# Designing a minibinder against the toxin RelE

The target was the bacterial addiction module toxin RelE.

Target sequence: MKPTRRHKQFKKHFKIRIVPNKKLILQFQECLILFKAGHRGYLLNDHALTGKLAGKRAFSVAGNIRVVYEETEDVITFLDIGSHNQVYR

Starting binder sequence: DELIERFLRKMLRAYQRFLDTYKGGDSRTLRDAFRDFARRVRRYARRNLSRRDYRRFRDDLDDFLDFFWEIIMAMAGGDDGDDDWFWDDDDDD

Folding the sequences together gives this model.
Amino acid sequence: MKPTRRHKQFKKHFKIRIVPNKKLILQFQECLILFKAGHRGYLLNDHALTGKLAGKRAFSVAGNIRVVYEETEDVITFLDIGSHNQVYR
Amino acid sequence: DELIERFLRKMLRAYQRFLDTYKGGDSRTLRDAFRDFARRVRRYARRNLSRRDYRRFRDDLDDFLDFFWEIIMAMAGGDDGDDDWFWDDDDDD
């Protein structure tokens, strides 16, 4: 699978939004396993974004928590993580 | 691939046990402990995956372990910028 990188914004928001809740950390890690194993369709609700985020994709971690990412030919970059309202503004 | 997913789930459980048993310390002690954990995981993969599967999986395993290290640093309250070399997001550009 392509290498993954983390944007500074993703790291910042992960620390603020996810790290305080151990349940969310574990849920993210399980979703990351599925993502790395290629289970990106229905299981993760992985989909292309539109509007201001056109060209980017998202997948679900927990009910309302999304990871926004960008995929190029060579690399996947995680751009943001948070609730629907936090990442889709 | 189900075999890779099963291996990743075993690694996640081992990582959770690592977190539960680690009682803290300075960042150097934590780094050494995680490095030892990562070495054990890589050794397990080499011994339990075929040579072909290990070659296909190795880079993903390393990326996964780097990501887990980032999470550990965040949990330790580490806004410890001196470990930015474990982050490869600013990269070689």
């Amino acid at each position: 699978m392509k290498p993954t990188r983390r944007h500074k914004q993703f790291k910042k928001h992960f620390k603020i939004r996810i790290v305080p809740n151990k349940k969310l950390i574990l849920q993210f890690q399980e979703c990351l396993i599925l993502f790395k194993a290629g289970h990106r369709g229905y299981l993760l609700n992985d989909h292309a974004l539109t509007g201001k985020l056109a060209g980017k994709r998202a997948f679900s971690v927990a009910g309302n928590i999304r990871v926004v990412y960008e995929e190029t030919e060579d690399v996947i970059t995680f751009l943001d993580i948070g609730s629907h309202n936090q990442v889709y503004r | 691939d189900e075999l890779i997913e099963r291996f990743l789930r075993k690694m996640l459980r081992a990582y959770q046990r690592f977190l539960d048993t680690y009682k803290g310390g300075d960042s150097r002690t934590l780094r050494d402990a995680f490095r030892d954990f990562a070495r054990r995981v890589r050794r397990y993969a080499r011994r339990n995956l075929s040579r072909r599967d290990y070659r296909r999986f190795r880079d993903d395993l390393d990326d996964f372990l780097d990501f887990f290290w980032e999470i550990i640093m965040a949990m330790a309250g580490g806004d410890d910028g001196d470990d930015d070399w474990f982050w490869d997001d600013d990269d070689d550009d």

All structures and effects on binding described here were predicted by computation, and none was measured.

## Around the target's K36

The first mutant, D60E, was predicted to be neutral. In the binder's third helix, D60 had rested against the target's M1 and hydrogen-bonded to its backbone. The longer glutamate gave up that bond but reached the target's K36 to form a salt bridge. One polar contact may simply have paid for the other, and the parent sequence kept D60.

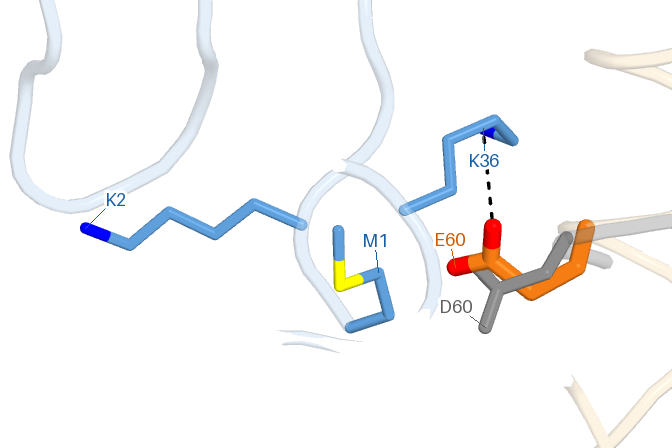
D60E beside the target's M1, K2 and K36, with the old side chain in gray, the new one in orange and target residues in blue. These views use one predicted model apiece and draw its polar contacts as dashes; the text goes by what most predictions agree on, which may be fewer bonds.

L8Y, in the first helix, came out level in the prediction. Leucine had lain against the target's I33, and tyrosine touched both I33 and K36. The ring's extra reach brought no evident benefit, so leucine stayed.

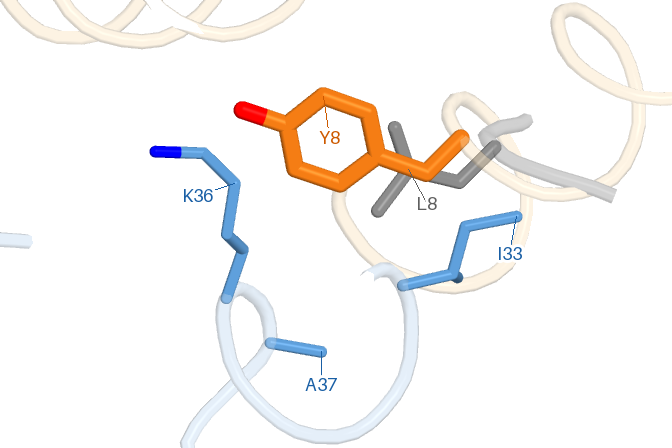
L8Y with the target's I33, K36 and A37.

D63Y+D91R was less likely to bind, by the model, which could not place this mutant with confidence. The binder's D63 had hydrogen-bonded to the side chain and backbone of the target's T4 and formed salt bridges with its R6 and K36, whereas D91, in the binder's tail, had no stable contact. An uncharged ring cannot replace those salt bridges, making D63Y the likelier cause, although neither substitution was tested alone.

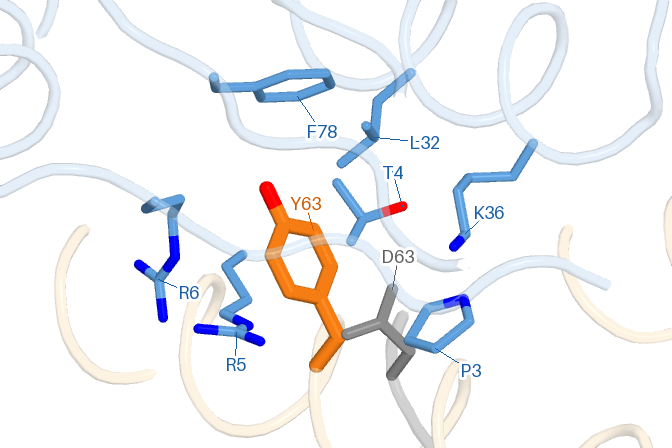
D63Y among the target's T4, R6, K36 and neighboring residues.

## The target's aromatic patch and the positions flanking it

R9E+I71R came out far behind in the prediction, with no reliable bound arrangement. The binder's R9 had only grazed the target's L34, but I71, in the third helix, had nestled against the target's F14, F28 and Q29. Placing a charge on that largely nonpolar surface was probably costly, though the charge reversal at position 9 may have contributed. The pair was discarded.

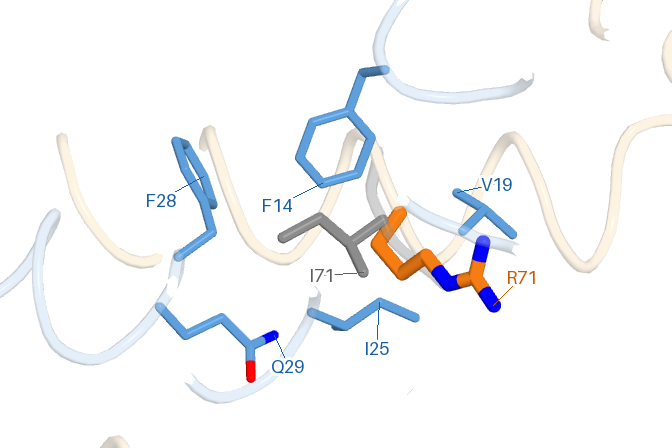
I71R, overlaid on the earlier design's pose, with the target's F14, V19, I25, F28 and Q29.

D89A made no predicted difference and was not kept. Neither aspartate nor alanine held a lasting contact with the target from this position in the binder's tail.

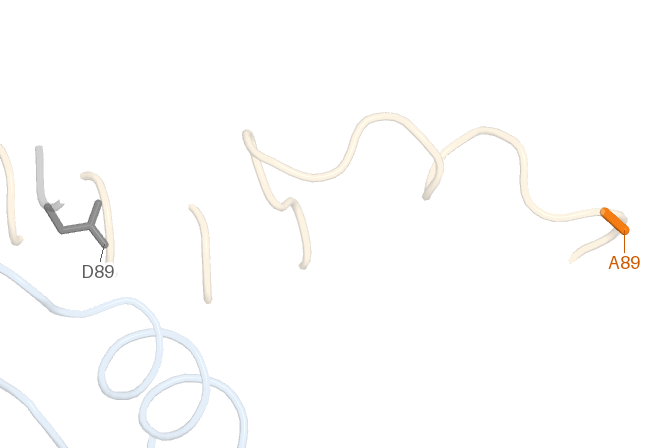
D89A, with the old binder overlaid on the new pose and no target residue near enough to draw.

Q16E+F67I was predicted to be beneficial and became the parent sequence. Binder position 16 touched the target's L26 both before and after. In the third helix, F67 had contacted the target's R6, F10, F28, L32 and F78, while isoleucine retained only R6 and L32. However, the binder's I71, A74 and M75 gained contacts with the target's I25, K15 and V19, respectively. A smaller side chain may have let the helix settle differently, but the effects of the two substitutions could not be separated.

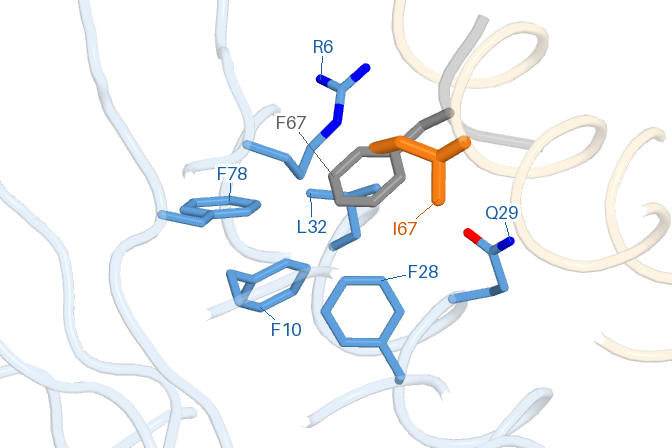
F67I with the target's R6, F10, F28, L32 and F78.

For G81V, the prediction was essentially unchanged. This position in the binder's tail made no persistent target contact as either glycine or valine, and glycine was retained.

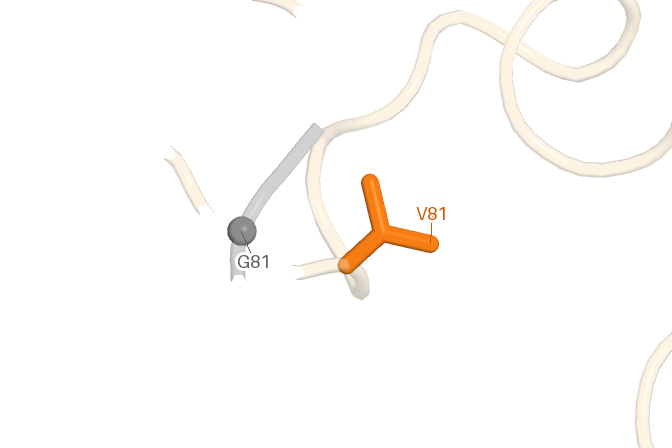
G81V, with the old binder overlaid on the new pose and no target residue within drawing range.

R9M+L19Q, both in the first helix, was expected to hurt. Methionine reached the target's I33, where arginine had held no stable contact in this parent sequence. Meanwhile, the binder's L19 had lain against the target's L26, and glutamine merely brushed the target's K22. The binder's D63 also lost its bond to the target's T4 backbone. Breaking a leucine-to-leucine contact was a plausible cause, but neither substitution was isolated, and both were dropped.

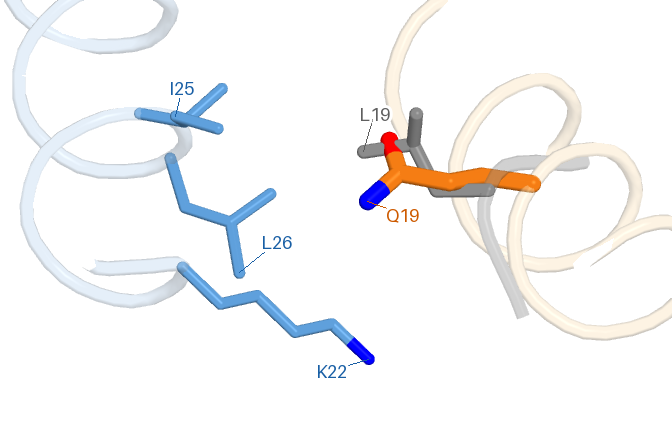
L19Q near the target's K22, I25 and L26.

## Along the binder's third helix

D59Q produced a predicted gain and was carried forward. Aspartate had made no lasting contact, whereas glutamine rested against the target's P3, and the binder's nearby D63 added packing against the target's T4. A longer, uncharged side chain probably suited the nonpolar proline ring better. The gain came even though the binder's Y15, E16 and D20 lost contacts on the first helix.

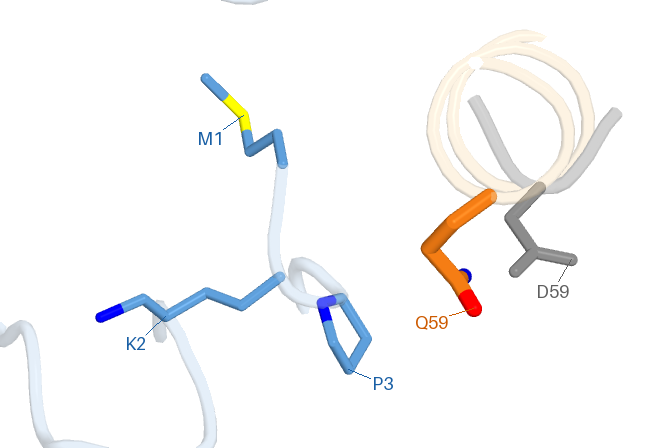
D59Q beside the target's M1, K2 and P3.

With E70M+G78A, the binder was more likely to bind, by the model, and both substitutions entered the parent sequence. The binder's E70 had formed salt bridges with the target's R6 and K11. Methionine instead lay across the target's F10, K11 and F14, while the binder's D66 took up a salt bridge with R6. Binder position 78 went from no stable contact to grazing the target's K15. Covering two aromatic rings with a flexible nonpolar side chain seemed the likelier source of the gain, though the alanine may also have helped.

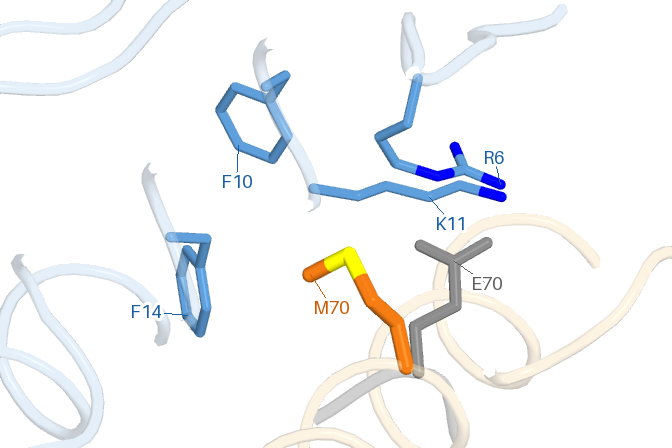
E70M with the target's R6, F10, K11 and F14.

F64L came out ahead in the prediction and was adopted. Both phenylalanine and leucine sat against the target's L32 and I33, and the binder's D63 lost some packing against the target's K36, so the contacts did not explain the gain. Leucine may have fitted that aliphatic surface more comfortably.

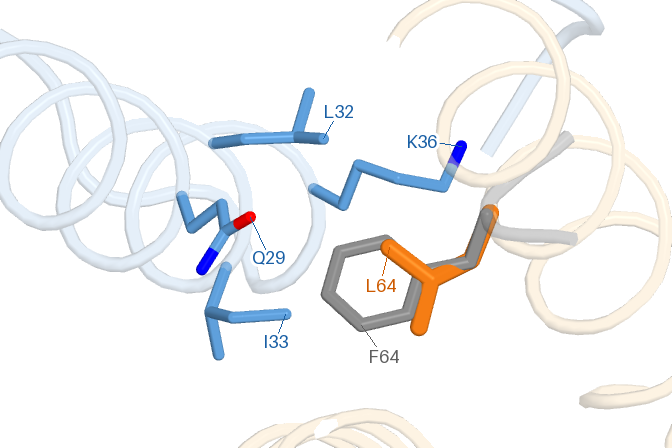
F64L against the target's Q29, L32, I33 and K36.

M75Y was predicted to be deleterious, and methionine stayed. Tyrosine preserved the contact with the target's I25 and added one with its V19. Farther along the helix, however, the binder's L64 lost the target's L32 and I33, and its I71 lost the target's F28. The bulky ring may have shifted the helix, gaining contact at the edge at the expense of the center.

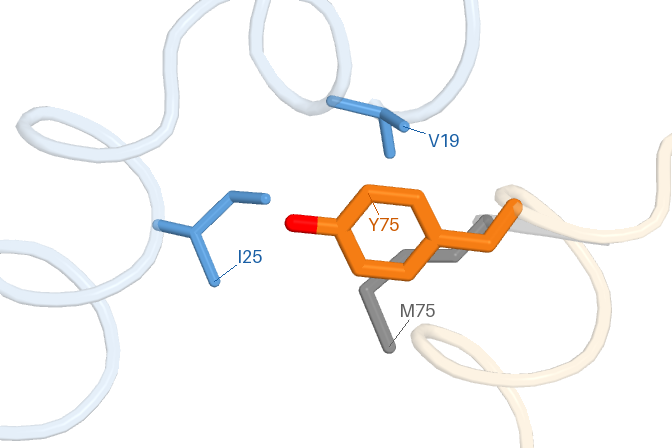
M75Y next to the target's V19 and I25.

I71V caused a large predicted loss and was rejected. Isoleucine had spanned the target's F14, F28 and Q29, but valine reached only F14. Since the two residues differ by a single methylene group, nonpolar character alone was evidently insufficient. Together with the earlier arginine mutant, this suggested that the site needed a side chain both hydrophobic and long enough to fill it.

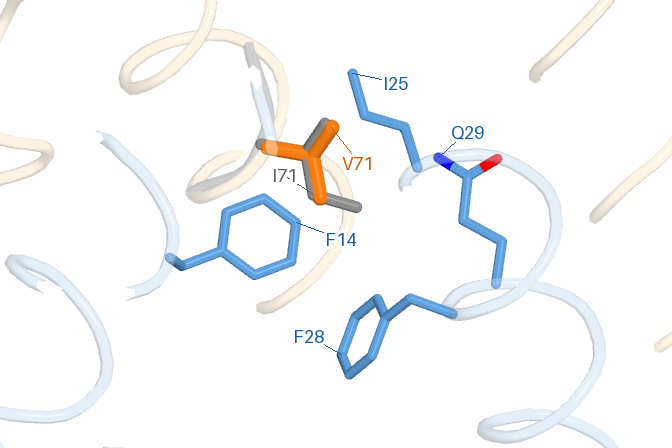
I71V with the target's F14, I25, F28 and Q29.

## The acidic positions and the binder's tail

G81V, tried on the updated parent sequence, was predicted to be neutral. Glycine had skimmed the target's K11, and valine made no stable contact. The binder's D79 gained a salt bridge with the target's K15 without apparent benefit, and the substitution was set aside.

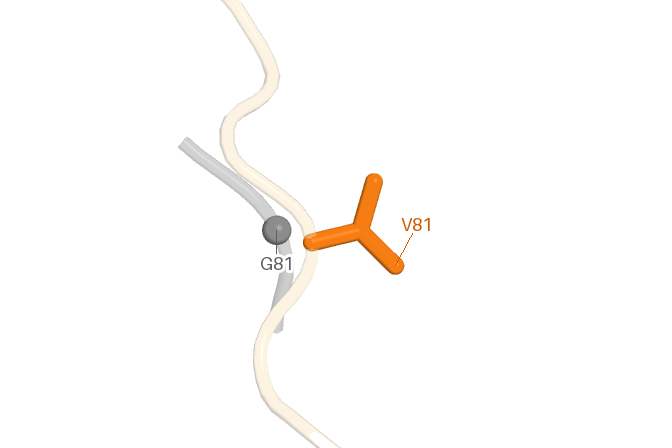
G81V, with no target residue close enough to be shown.

D66A was expected neither to help nor to hurt. Removing this third-helix carboxylate broke its salt bridge with the target's R6, which alanine scarcely reached. The binder's D83 formed a replacement bridge and its M70 moved against the same arginine, which may have compensated. The parent sequence kept D66.

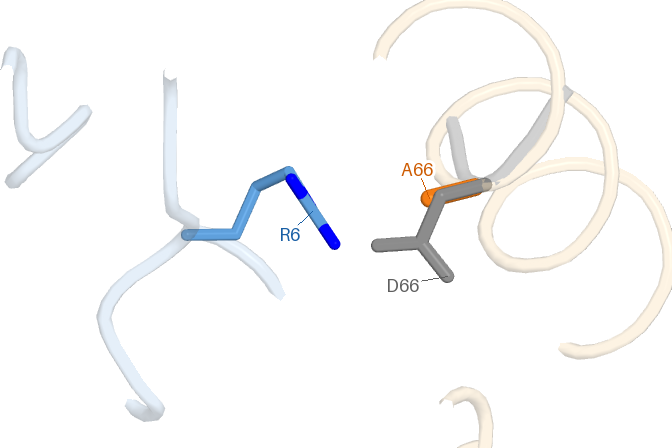
D66A beside the target's R6.

The model found D60V about as likely to bind as the parent sequence. By this stage, the binder's D60 lay against the target's K36 and formed a salt bridge with it. Valine lost the charge pairing but touched both K36 and the target's M1. With glutamate also tolerated earlier, this position appeared to accept either polar or nonpolar contacts. Aspartate remained.

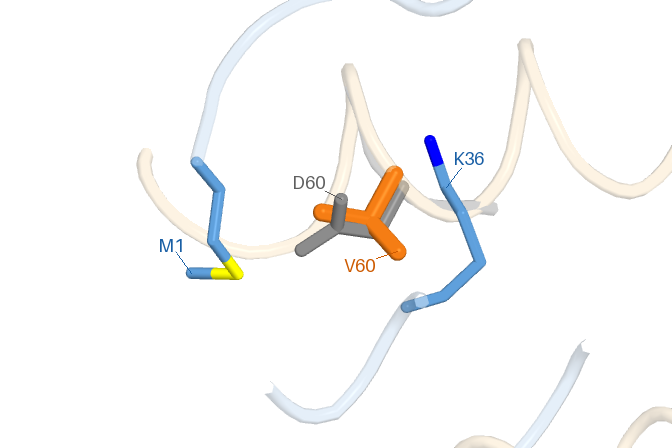
D60V with the target's M1 and K36.

## Facing the target's helix from I25 to A37

R9M+I71V fell far behind in the prediction. The binder's R9 had by now formed a salt bridge with the target's E30, and methionine made only glancing contact with the target's E30 and I33. Valine again kept the target's F14 while losing F28 and Q29. Because I71V alone had caused a large predicted loss on the same parent sequence, it was enough to account for this result, and the effect of R9M remained uncertain. Neither was kept.

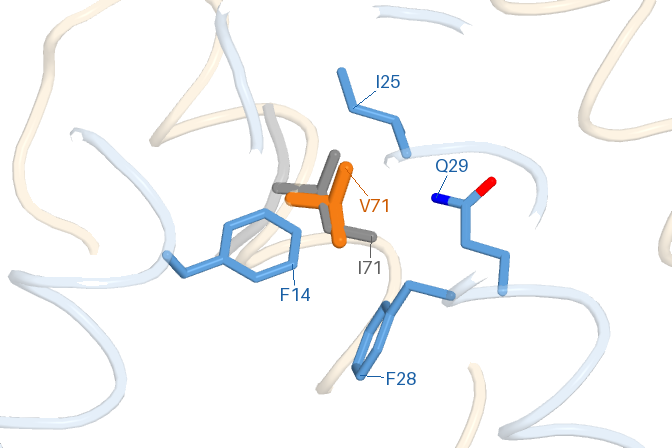
I71V, from the R9M+I71V mutant, with the target's F14, I25, F28 and Q29.

E5R, near the start of the first helix, led to a predicted loss and was discarded. Glutamate had touched the target's A37 and hydrogen-bonded to its H39, whereas arginine kept only the A37 contact. A carboxylate can accept a hydrogen bond from histidine and arginine cannot, which probably explained the difference.

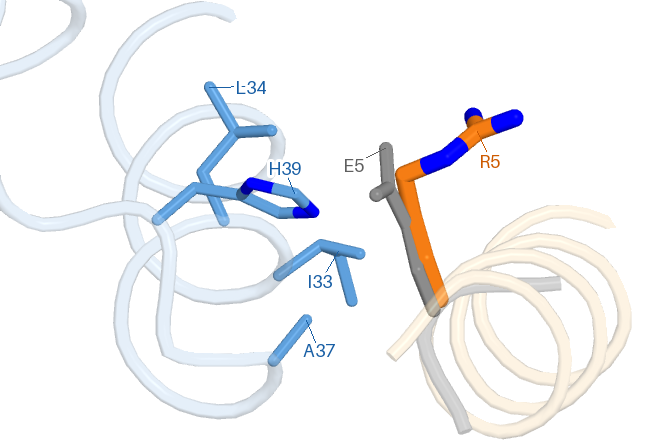
E5R near the target's I33, L34, A37 and H39.

F68Q+G81V was predicted to be deleterious and was not adopted. The binder's F68 had no stable target contact in this parent sequence, and glutamine added a hydrogen bond to the target's Q29. Yet the binder's L64 lost the target's L32 and I33, and its I71 lost the target's F28. Valine at binder position 81 again gave up a faint contact with the target's K11. As G81V alone had been neutral in the prediction, F68Q was the probable cause, perhaps because phenylalanine had supported the packing of the binder's own helices.

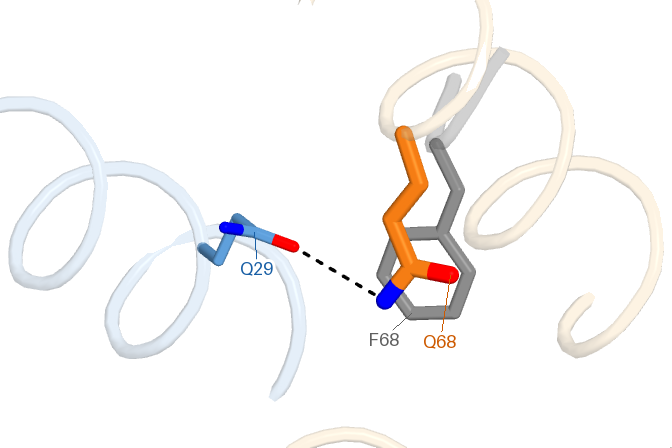
F68Q beside the target's Q29.

## What the target wants from a binder

The best design carried Q16E, D59Q, F64L, F67I, E70M and G78A. By the model, it was far more likely to bind than the starting design, and its interface was predicted with confidence.

Final binder sequence: DELIERFLRKMLRAYERFLDTYKGGDSRTLRDAFRDFARRVRRYARRNLSRRDYRRFRQDLDDLLDIFWMIIMAMAGADDGDDDWFWDDDDDD

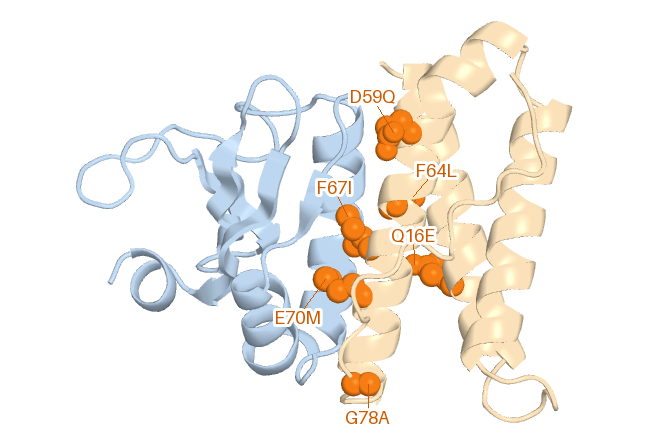
The whole final complex, with the target in pale blue, the binder in pale orange and the side chains that differ from the start as orange spheres.

The predictions favored a nonpolar stripe along the binder's third helix, with side chains closely matched in size to the target's surface. Isoleucine at binder position 71, against the target's F14, F28 and Q29, was the clearest requirement. Leucine was preferred to phenylalanine at binder position 64, facing the target's L32 and I33. The binder's I67 and M70, each introduced as part of a pair, extended the stripe over the target's R6, F10 and F14. From the first helix, the binder's L8 and L12 covered the target's I33.

Around this core, the predictions favored an uncharged glutamine at binder position 59 against the target's P3, and a hydrogen-bond acceptor at position 5 for the target's H39. Less directly, they supported keeping aspartate at binder position 63, beside the target's T4 and K36. Binder positions 60, 66, 81 and 89 tolerated the substitutions tried.

The changes to avoid, by the model, were a shorter or charged side chain at binder position 71, a bulky ring at 75, arginine at 5 and probably a polar residue at 68. A new contact at the edge was not expected to help when it came at the cost of the central hydrophobic packing.